Substitutions in a minibinder against a Sulfolobales methyltransferase family protein

The binder covered a broad surface of its target, a methyltransferase family protein from Sulfolobales. This surface took in an N-terminal helix bearing phenylalanines and arginines, a proline-rich loop, and neighboring loops that mix acidic and hydrophobic side chains.

Target sequence: MHKHDFRDEFHARLLDPKRKSIEDPEKFIPELLSGNEVVVDMGCGPGYYCPVLEKYSSKLYCVDIDEKALSLAKGRATKDSTVFLNEPATNTSIPSGVVDVVVFSNSFHDMDRESTYKETIRLLKPCGKVIIVDWKKEPTPMGPPLEVRMSRQDYSTIFKDFEIVKEFEPGPYHFGLVMKRKC

Starting design, 70 residues: MKPNKFLHFNPAYDGYLLLVVLDEKGRFVFMTPEEGLPYEEGLKLFLELRSKPEIKVVNFEEFEQIYRRA

Predicted structure:
């Protein structure tokens, strides 16, 4: 009911069980990771992707600016090695050049694009990858308003130092991209 | 002219759309019901609010910065 309670409702809705019927990370993340990667879940929210990313990485960092979201994400983690950082995606404490894969699951469109892009480049090893999951830029029965969505072309334009090496369908209303840093 | 109200929304996975508007000091000046509005009704209201010259649509990071001012 109070102003700060509003964020609790936001995060609960991101873990709604109905989400699995339209976006199930267990159905596509295992095919995208080898299990030996250092992975960052950038803008992890309440940790919807955390269990599957944790299972298929050697090291997982979960980054979010919202401390209440991270509290929920910690409750979803099963490994003590998973690191939770209450930091902006534009400037993290993760060392330069140590990350194999950065994941943006429904998150990049909520960030400062230029600064987040620069931070992503800083984090990644040569030939590192970015995985995008985001809402299709077309009318859908749910999701963010159309005008705030990013298209595949928008990602290609912003991620100019990357090439798309795979496209996949996370669900009926989403698209997925795997982009590899040119090396 | 500089907008002085800031519109944000919740990504709707349940077919409802939650809208909020903050003033420059991070105080709520408008909010849909806690459960939000049915998606098409919420989208119509979003477009109506966004059309006002004093309102700027903000992303989550911008929303958090303004929200914390209060």
């Amino acid at each position: 009911m109070h102003k700060h309670d509003f964020r609790d409702e936001f995060h609960a809705r991101l873990l709604d069980p109905k989400r699995k019927s339209i976006e199930d990370p267990e159905k596509f993340i295992p095919e995208l990771l080898s299990g030996n990667e250092v992975v960052v879940d950038m803008g992890c929210g309440p940790g919807y992707y955390c269990p599957v990313l944790e299972k298929y990485s050697s090291k997982l960092y979960c980054v979010d600016i919202d401390e209440k979201a991270l509290s929920l994400a910690k409750g979803r983690a099963t490994k003590d090695s998973t690191v939770f950082l209450n930091e902006p995606a534009t400037n993290t404490s993760i060392p330069s050049g140590v990350v194999d894969v950065v994941v943006f699951s429904n998150s990049f469109h909520d960030m400062d694009r230029e600064s987040t892009y620069k931070e992503t480049i800083r984090l990644l090893k040569p030939c590192g990858k970015v995985i995008i999951v985001d809402w299709k830029k077309e009318p859908t029965p749910m999701g963010p308003p159309l005008e705030v969505r990013m298209s595949r072309q928008d990602y290609s334009t912003i991620f100019k130092d990357f090439e798309i090496v795979k496209e996949f369908e996370p669900g009926p209303y989403h698209f997925g991209l795997v982009m590899k840093r040119k090396c | 002219m500089k907008p002085n109200k800031f519109l944000h929304f919740n990504p709707a996975y349940d077919g409802y759309l939650l809208l909020v508007v903050l003033d420059e000091k991070g105080r709520f000046v408008f909010m849909t019901p806690e459960e939000g509005l049915p998606y098409e009704e919420g989208l119509k209201l979003f477009l109506e609010l966004r059309s006002k010259p004093e309102i700027k649509v903000v992303n989550f990071e911008e929303f958090e910065q303004i929200y914390r001012r209060a």

Every structure described here, and every gain, loss or tie in binding, was computed rather than measured. Each candidate made one substitution in the working design, meaning the best design up to that point.

The first candidate changed binder tyrosine 39 to leucine, and its predicted grip on the target loosened. From the binder's first helix, Tyr39 had rested against target Pro141, Met142 and Gly143, hydrogen bonding to Arg149 and the backbone of Gly143 and Pro144. The variant could not be placed reliably, but leucine has neither the ring nor the hydroxyl that made those contacts.

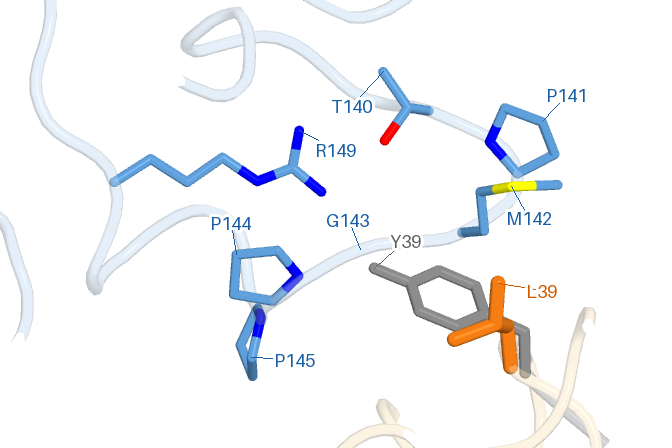
Tyrosine 39 to leucine, overlaid on the earlier pose near target Pro141, Gly143 and Arg149, with the old side chain gray, the new one orange and target residues blue. Dashes in these pictures mark polar contacts in a single prediction; only those that persist from model to model count as bonds in the text.

According to the model, glutamate 64 to valine likely enhanced binding greatly. In the binder's second helix, Glu64 had formed a salt bridge with target Arg7 and touched Ile65, but lay near the negative Asp66. Valine kept the Ile65 contact, while binder Asn59 gained contact with target Met111, and binder Glu61 with target Ile65 and Pro88. Removing the repulsion probably outweighed losing the salt bridge. This candidate became the working design.

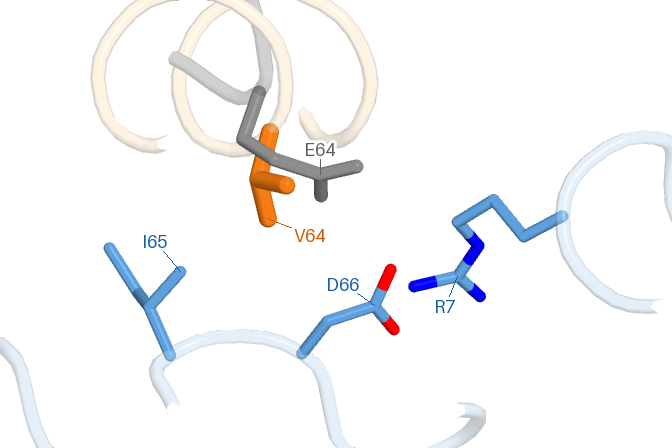
Glutamate 64 to valine, beside target Arg7, Ile65 and Asp66.

For phenylalanine 46 to arginine, binding was expected to be far weaker than the working design's. Phe46, in the binder's first helix, had lain against target Pro145 and Glu147. No dependable pose emerged, which suggested that a possible charge pair with Glu147 could not replace the ring.

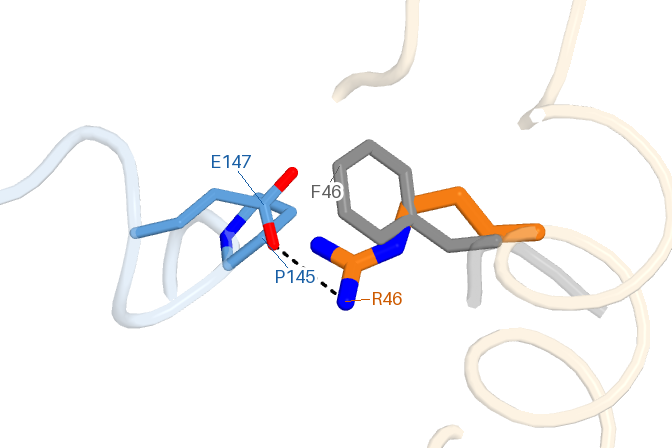
Phenylalanine 46 to arginine, beside target Pro145 and Glu147.

With glycine 15 changed to isoleucine, the binder was predicted to bind much less readily. Gly15, in its second strand, had only grazed target Pro141, and the variant's placement was uncertain. A branched side chain may have lacked room or strained the backbone.

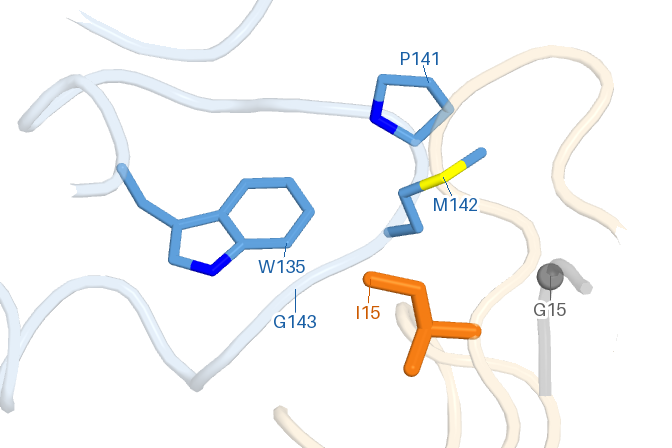
Glycine 15 to isoleucine, overlaid on the earlier pose near target Trp135 and Pro141.

Changing phenylalanine 9 to leucine loosened the modelled grip sharply. From the binder's first strand, Phe9 had spanned target Pro144, Pro145 and Val148, whereas leucine reached only Pro145. Binder Tyr67 also lost a hydrogen bond to target Asp5. Leucine's shape may have fitted poorly, though the lost contacts alone did not establish the cause.

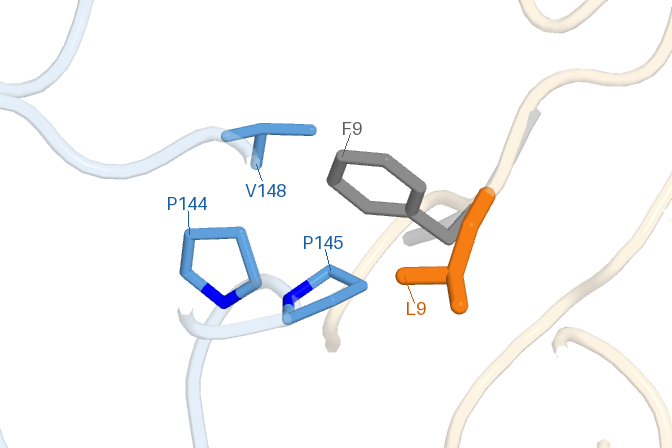
Phenylalanine 9 to leucine, beside target Pro144, Pro145 and Val148.

The model indicated that alanine 12 to glutamate likely diminished binding. Ala12, in the binder's first strand, had brushed target Arg13, Met142 and Gly143. Glutamate made a salt bridge with Arg13, so the new contacts did not explain the decline. Partly burying a charge may have cost more than the pairing returned.

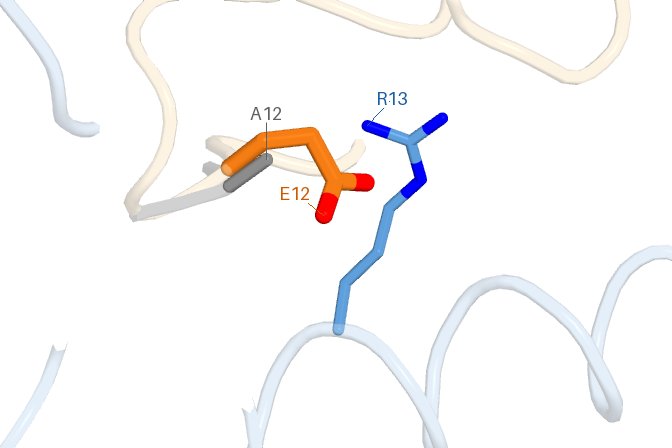
Alanine 12 to glutamate, beside target Arg13.

Tyrosine 39 to phenylalanine was expected to give weaker binding than the working design. The ring still met target Pro141, Met142 and Gly143, but the hydrogen bonds to Arg149 and the Gly143 backbone disappeared. Together with the leucine result at this position, that pointed to the hydroxyl as a useful anchor.

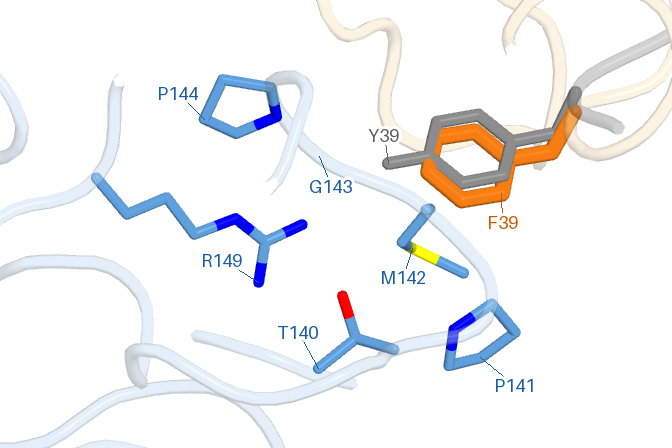
Tyrosine 39 to phenylalanine, beside target Pro141, Met142, Gly143 and Arg149.

With phenylalanine 63 changed to serine, the binder engaged the target far less readily in the model. Phe63, in its second helix, had leaned on target Phe6. The variant had no trustworthy pose, and a small polar side chain probably left a gap in the hydrophobic packing.

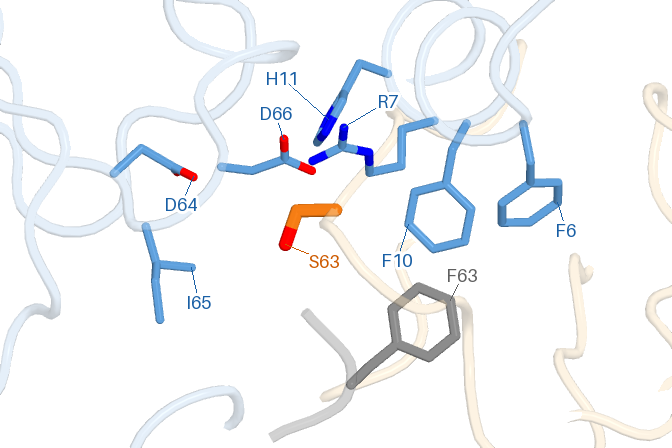
Phenylalanine 63 to serine, overlaid on the earlier pose near target Phe6, Phe10 and Ile65.

The computed grip of the phenylalanine 46 to leucine variant was much looser. It could not be positioned with confidence, leaving the fate of the contacts with target Pro145 and Glu147 unknown. Since charged and aliphatic replacements both fared badly, a flat aromatic face against the proline seemed important.

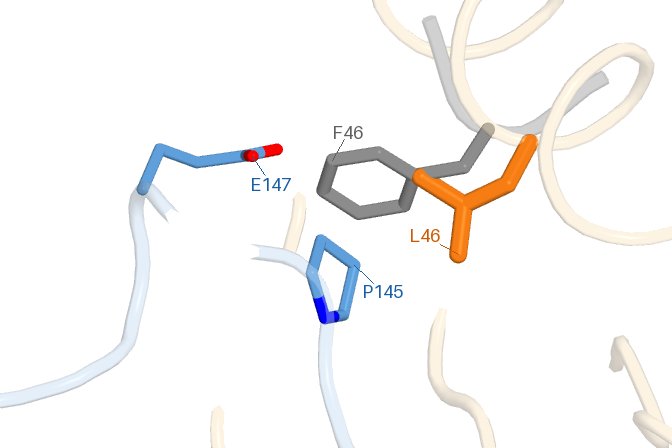
Phenylalanine 46 to leucine, beside target Pro145 and Glu147.

By the model's account, glutamine 65 to tyrosine likely diminished binding greatly. Gln65, in the binder's second helix, had touched target Ile65. A rigid ring may have crowded this spot, although no reliable pose was available to show it.

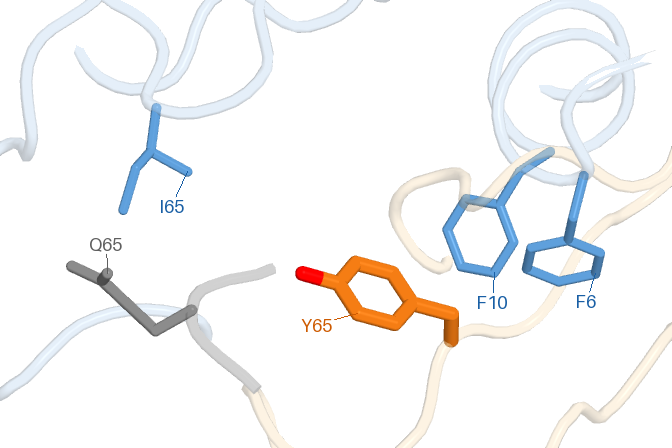
Glutamine 65 to tyrosine, overlaid on the earlier pose near target Phe6, Phe10 and Ile65.

For tyrosine 16 to serine, expected binding was stronger than the working design's. Tyr16, in the binder's second strand, had scarcely reached target Arg13, whereas serine hydrogen bonded to it. The backbone of binder Asn10 also gained a bond to Arg13, although binder Asp14 lost its salt bridge there. The smaller side chain may have let the arginine settle against the strands. Ser16 joined Val64 in the working design.

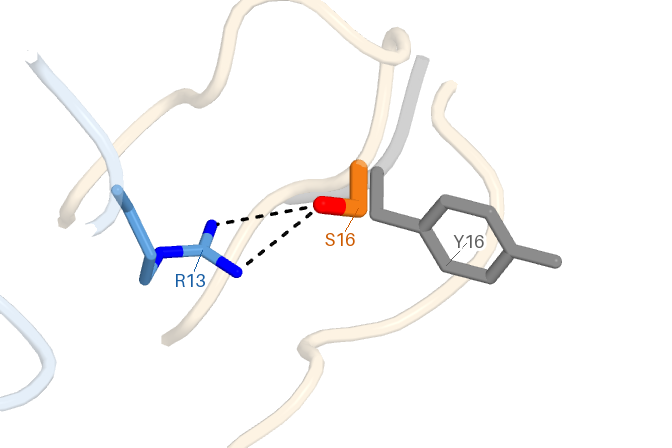
Tyrosine 16 to serine, beside target Arg13.

With asparagine 59 changed to threonine, the binder was predicted to bind about as before. Either side chain in this binder loop touched target Asp110 and Met111, and the gains and losses among other contacts apparently balanced. The working design kept Asn59.

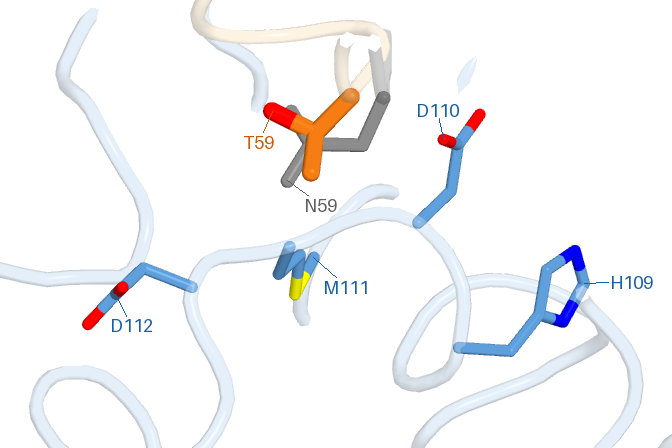
Asparagine 59 to threonine, beside target Asp110 and Met111.

Changing asparagine 10 to phenylalanine tightened the predicted grip. In the binder's first strand, Asn10 had touched target Phe10 and hydrogen bonded to that residue's backbone and to target Arg13. The new ring gave up those bonds and nestled against both Phe6 and Phe10 of the target, while binder Asp14 regained its salt bridge with Arg13. Aromatic packing apparently suited this patch better than polar bonding, and the substitution was carried forward.

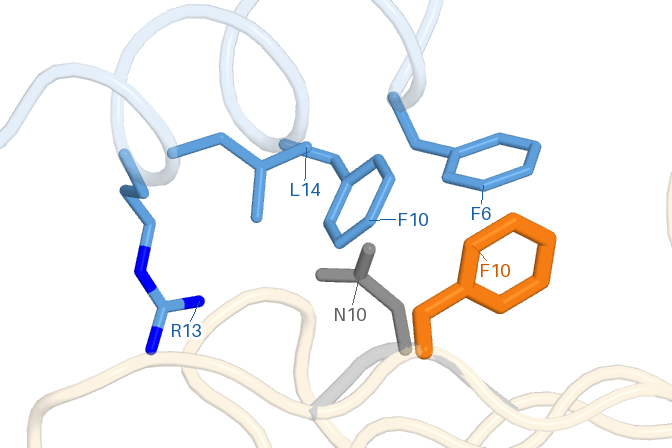
Asparagine 10 to phenylalanine, beside target Phe6, Phe10 and Arg13.

The model suggested that aspartate 14 to tyrosine likely reduced binding by a wide margin. This binder loop residue traded its salt bridge with target Arg13 for packing against target Arg13 and Asp16, and binder Ser16 lost its hydrogen bond to the arginine. Added bulk was probably a poor exchange for those polar partners.

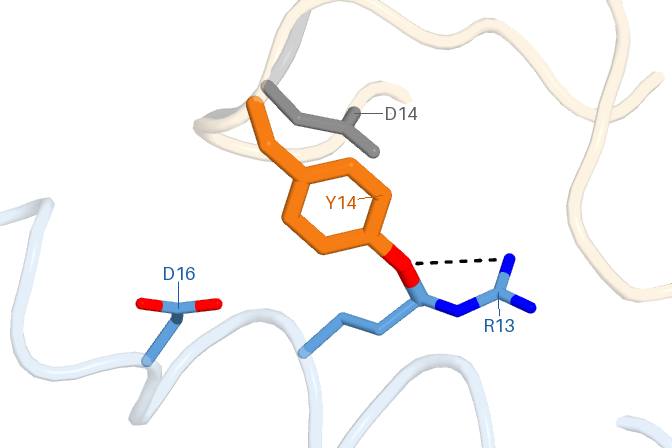
Aspartate 14 to tyrosine, beside target Arg13 and Asp16.

For phenylalanine 9 to isoleucine, binding was expected to be on par with the working design's. Like leucine, isoleucine kept target Pro145 and lost Pro144 and Val148, so those contacts could not explain the different outcomes. Isoleucine's preference for strands may have helped, or the intervening substitutions may have made the position more tolerant. Phe9 stayed.

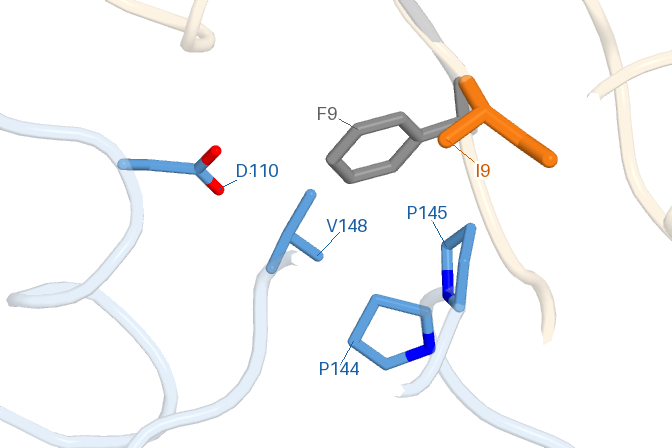
Phenylalanine 9 to isoleucine, with target Pro144, Pro145 and Val148.

With glycine 36 changed to tryptophan, the modelled binder bound less readily. This loop glycine had only skimmed target Arg13, while tryptophan covered target Glu9, Phe10 and Arg13 and hydrogen bonded to Glu9. However, binder Glu34 lost its hold on target His4 and Phe6, suggesting that the large ring disturbed its own loop.

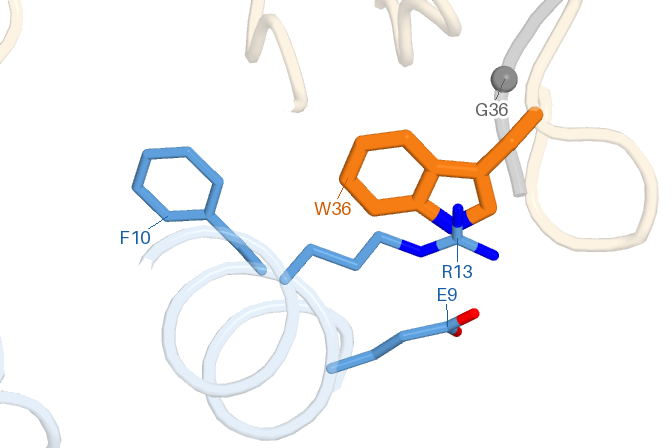
Glycine 36 to tryptophan, beside target Glu9, Phe10 and Arg13.

Alanine 12 to leucine left the predicted grip about the same. Leucine lay against target Phe10 and Arg13, where alanine had made little contact, but binder Ser16 and the Glu34 backbone lost hydrogen bonds to Arg13. The exchange appeared to be even, and Ala12 stayed.

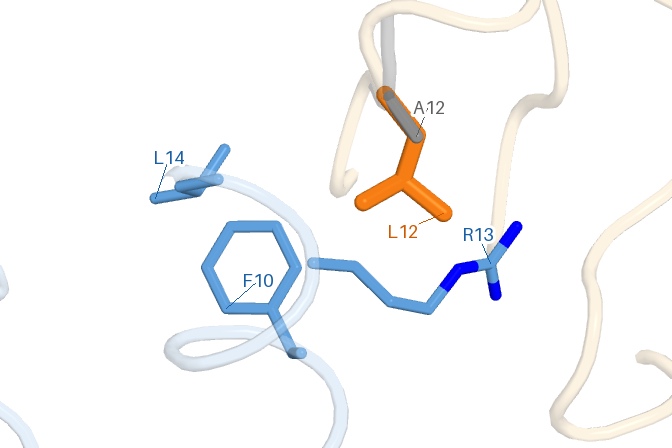
Alanine 12 to leucine, beside target Phe10, Arg13 and Leu14.

The best design overall combined glutamate 64 to valine, tyrosine 16 to serine and asparagine 10 to phenylalanine. It was predicted to bind far better than the start, with a confidently modelled interface.

Final sequence: MKPNKFLHFFPAYDGSLLLVVLDEKGRFVFMTPEEGLPYEEGLKLFLELRSKPEIKVVNFEEFVQIYRRA

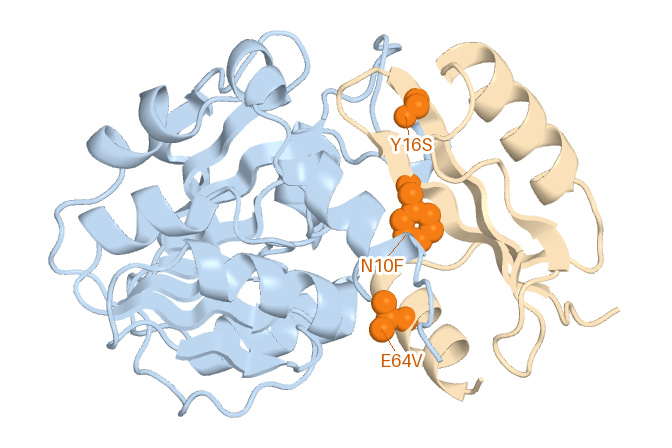
The whole final complex, with the target pale blue, the binder pale orange and the side chains that differ from the start as orange spheres.

At the target's N-terminal helix, the predictions favored hydrophobic cover, with binder Phe10 on both phenylalanines and binder Phe63 on target Phe6. Nearby, target Arg13 was best served by compact polar partners, binder Asp14 and Ser16. Along the proline-rich loop, they favored binder Tyr39 with its hydroxyl, an aromatic ring at position 46, and phenylalanine or isoleucine at position 9. Facing target Ile65 and Asp66, they preferred a small hydrophobic side chain at binder position 64, while position 59 accepted asparagine or threonine.

The predictions argued against glutamate at binder positions 12 and 64, leucine at 9, tyrosine at 14 and 65, and bulky replacements for Gly15 and Gly36. They also gave little reason to add a contact where it cost existing ones.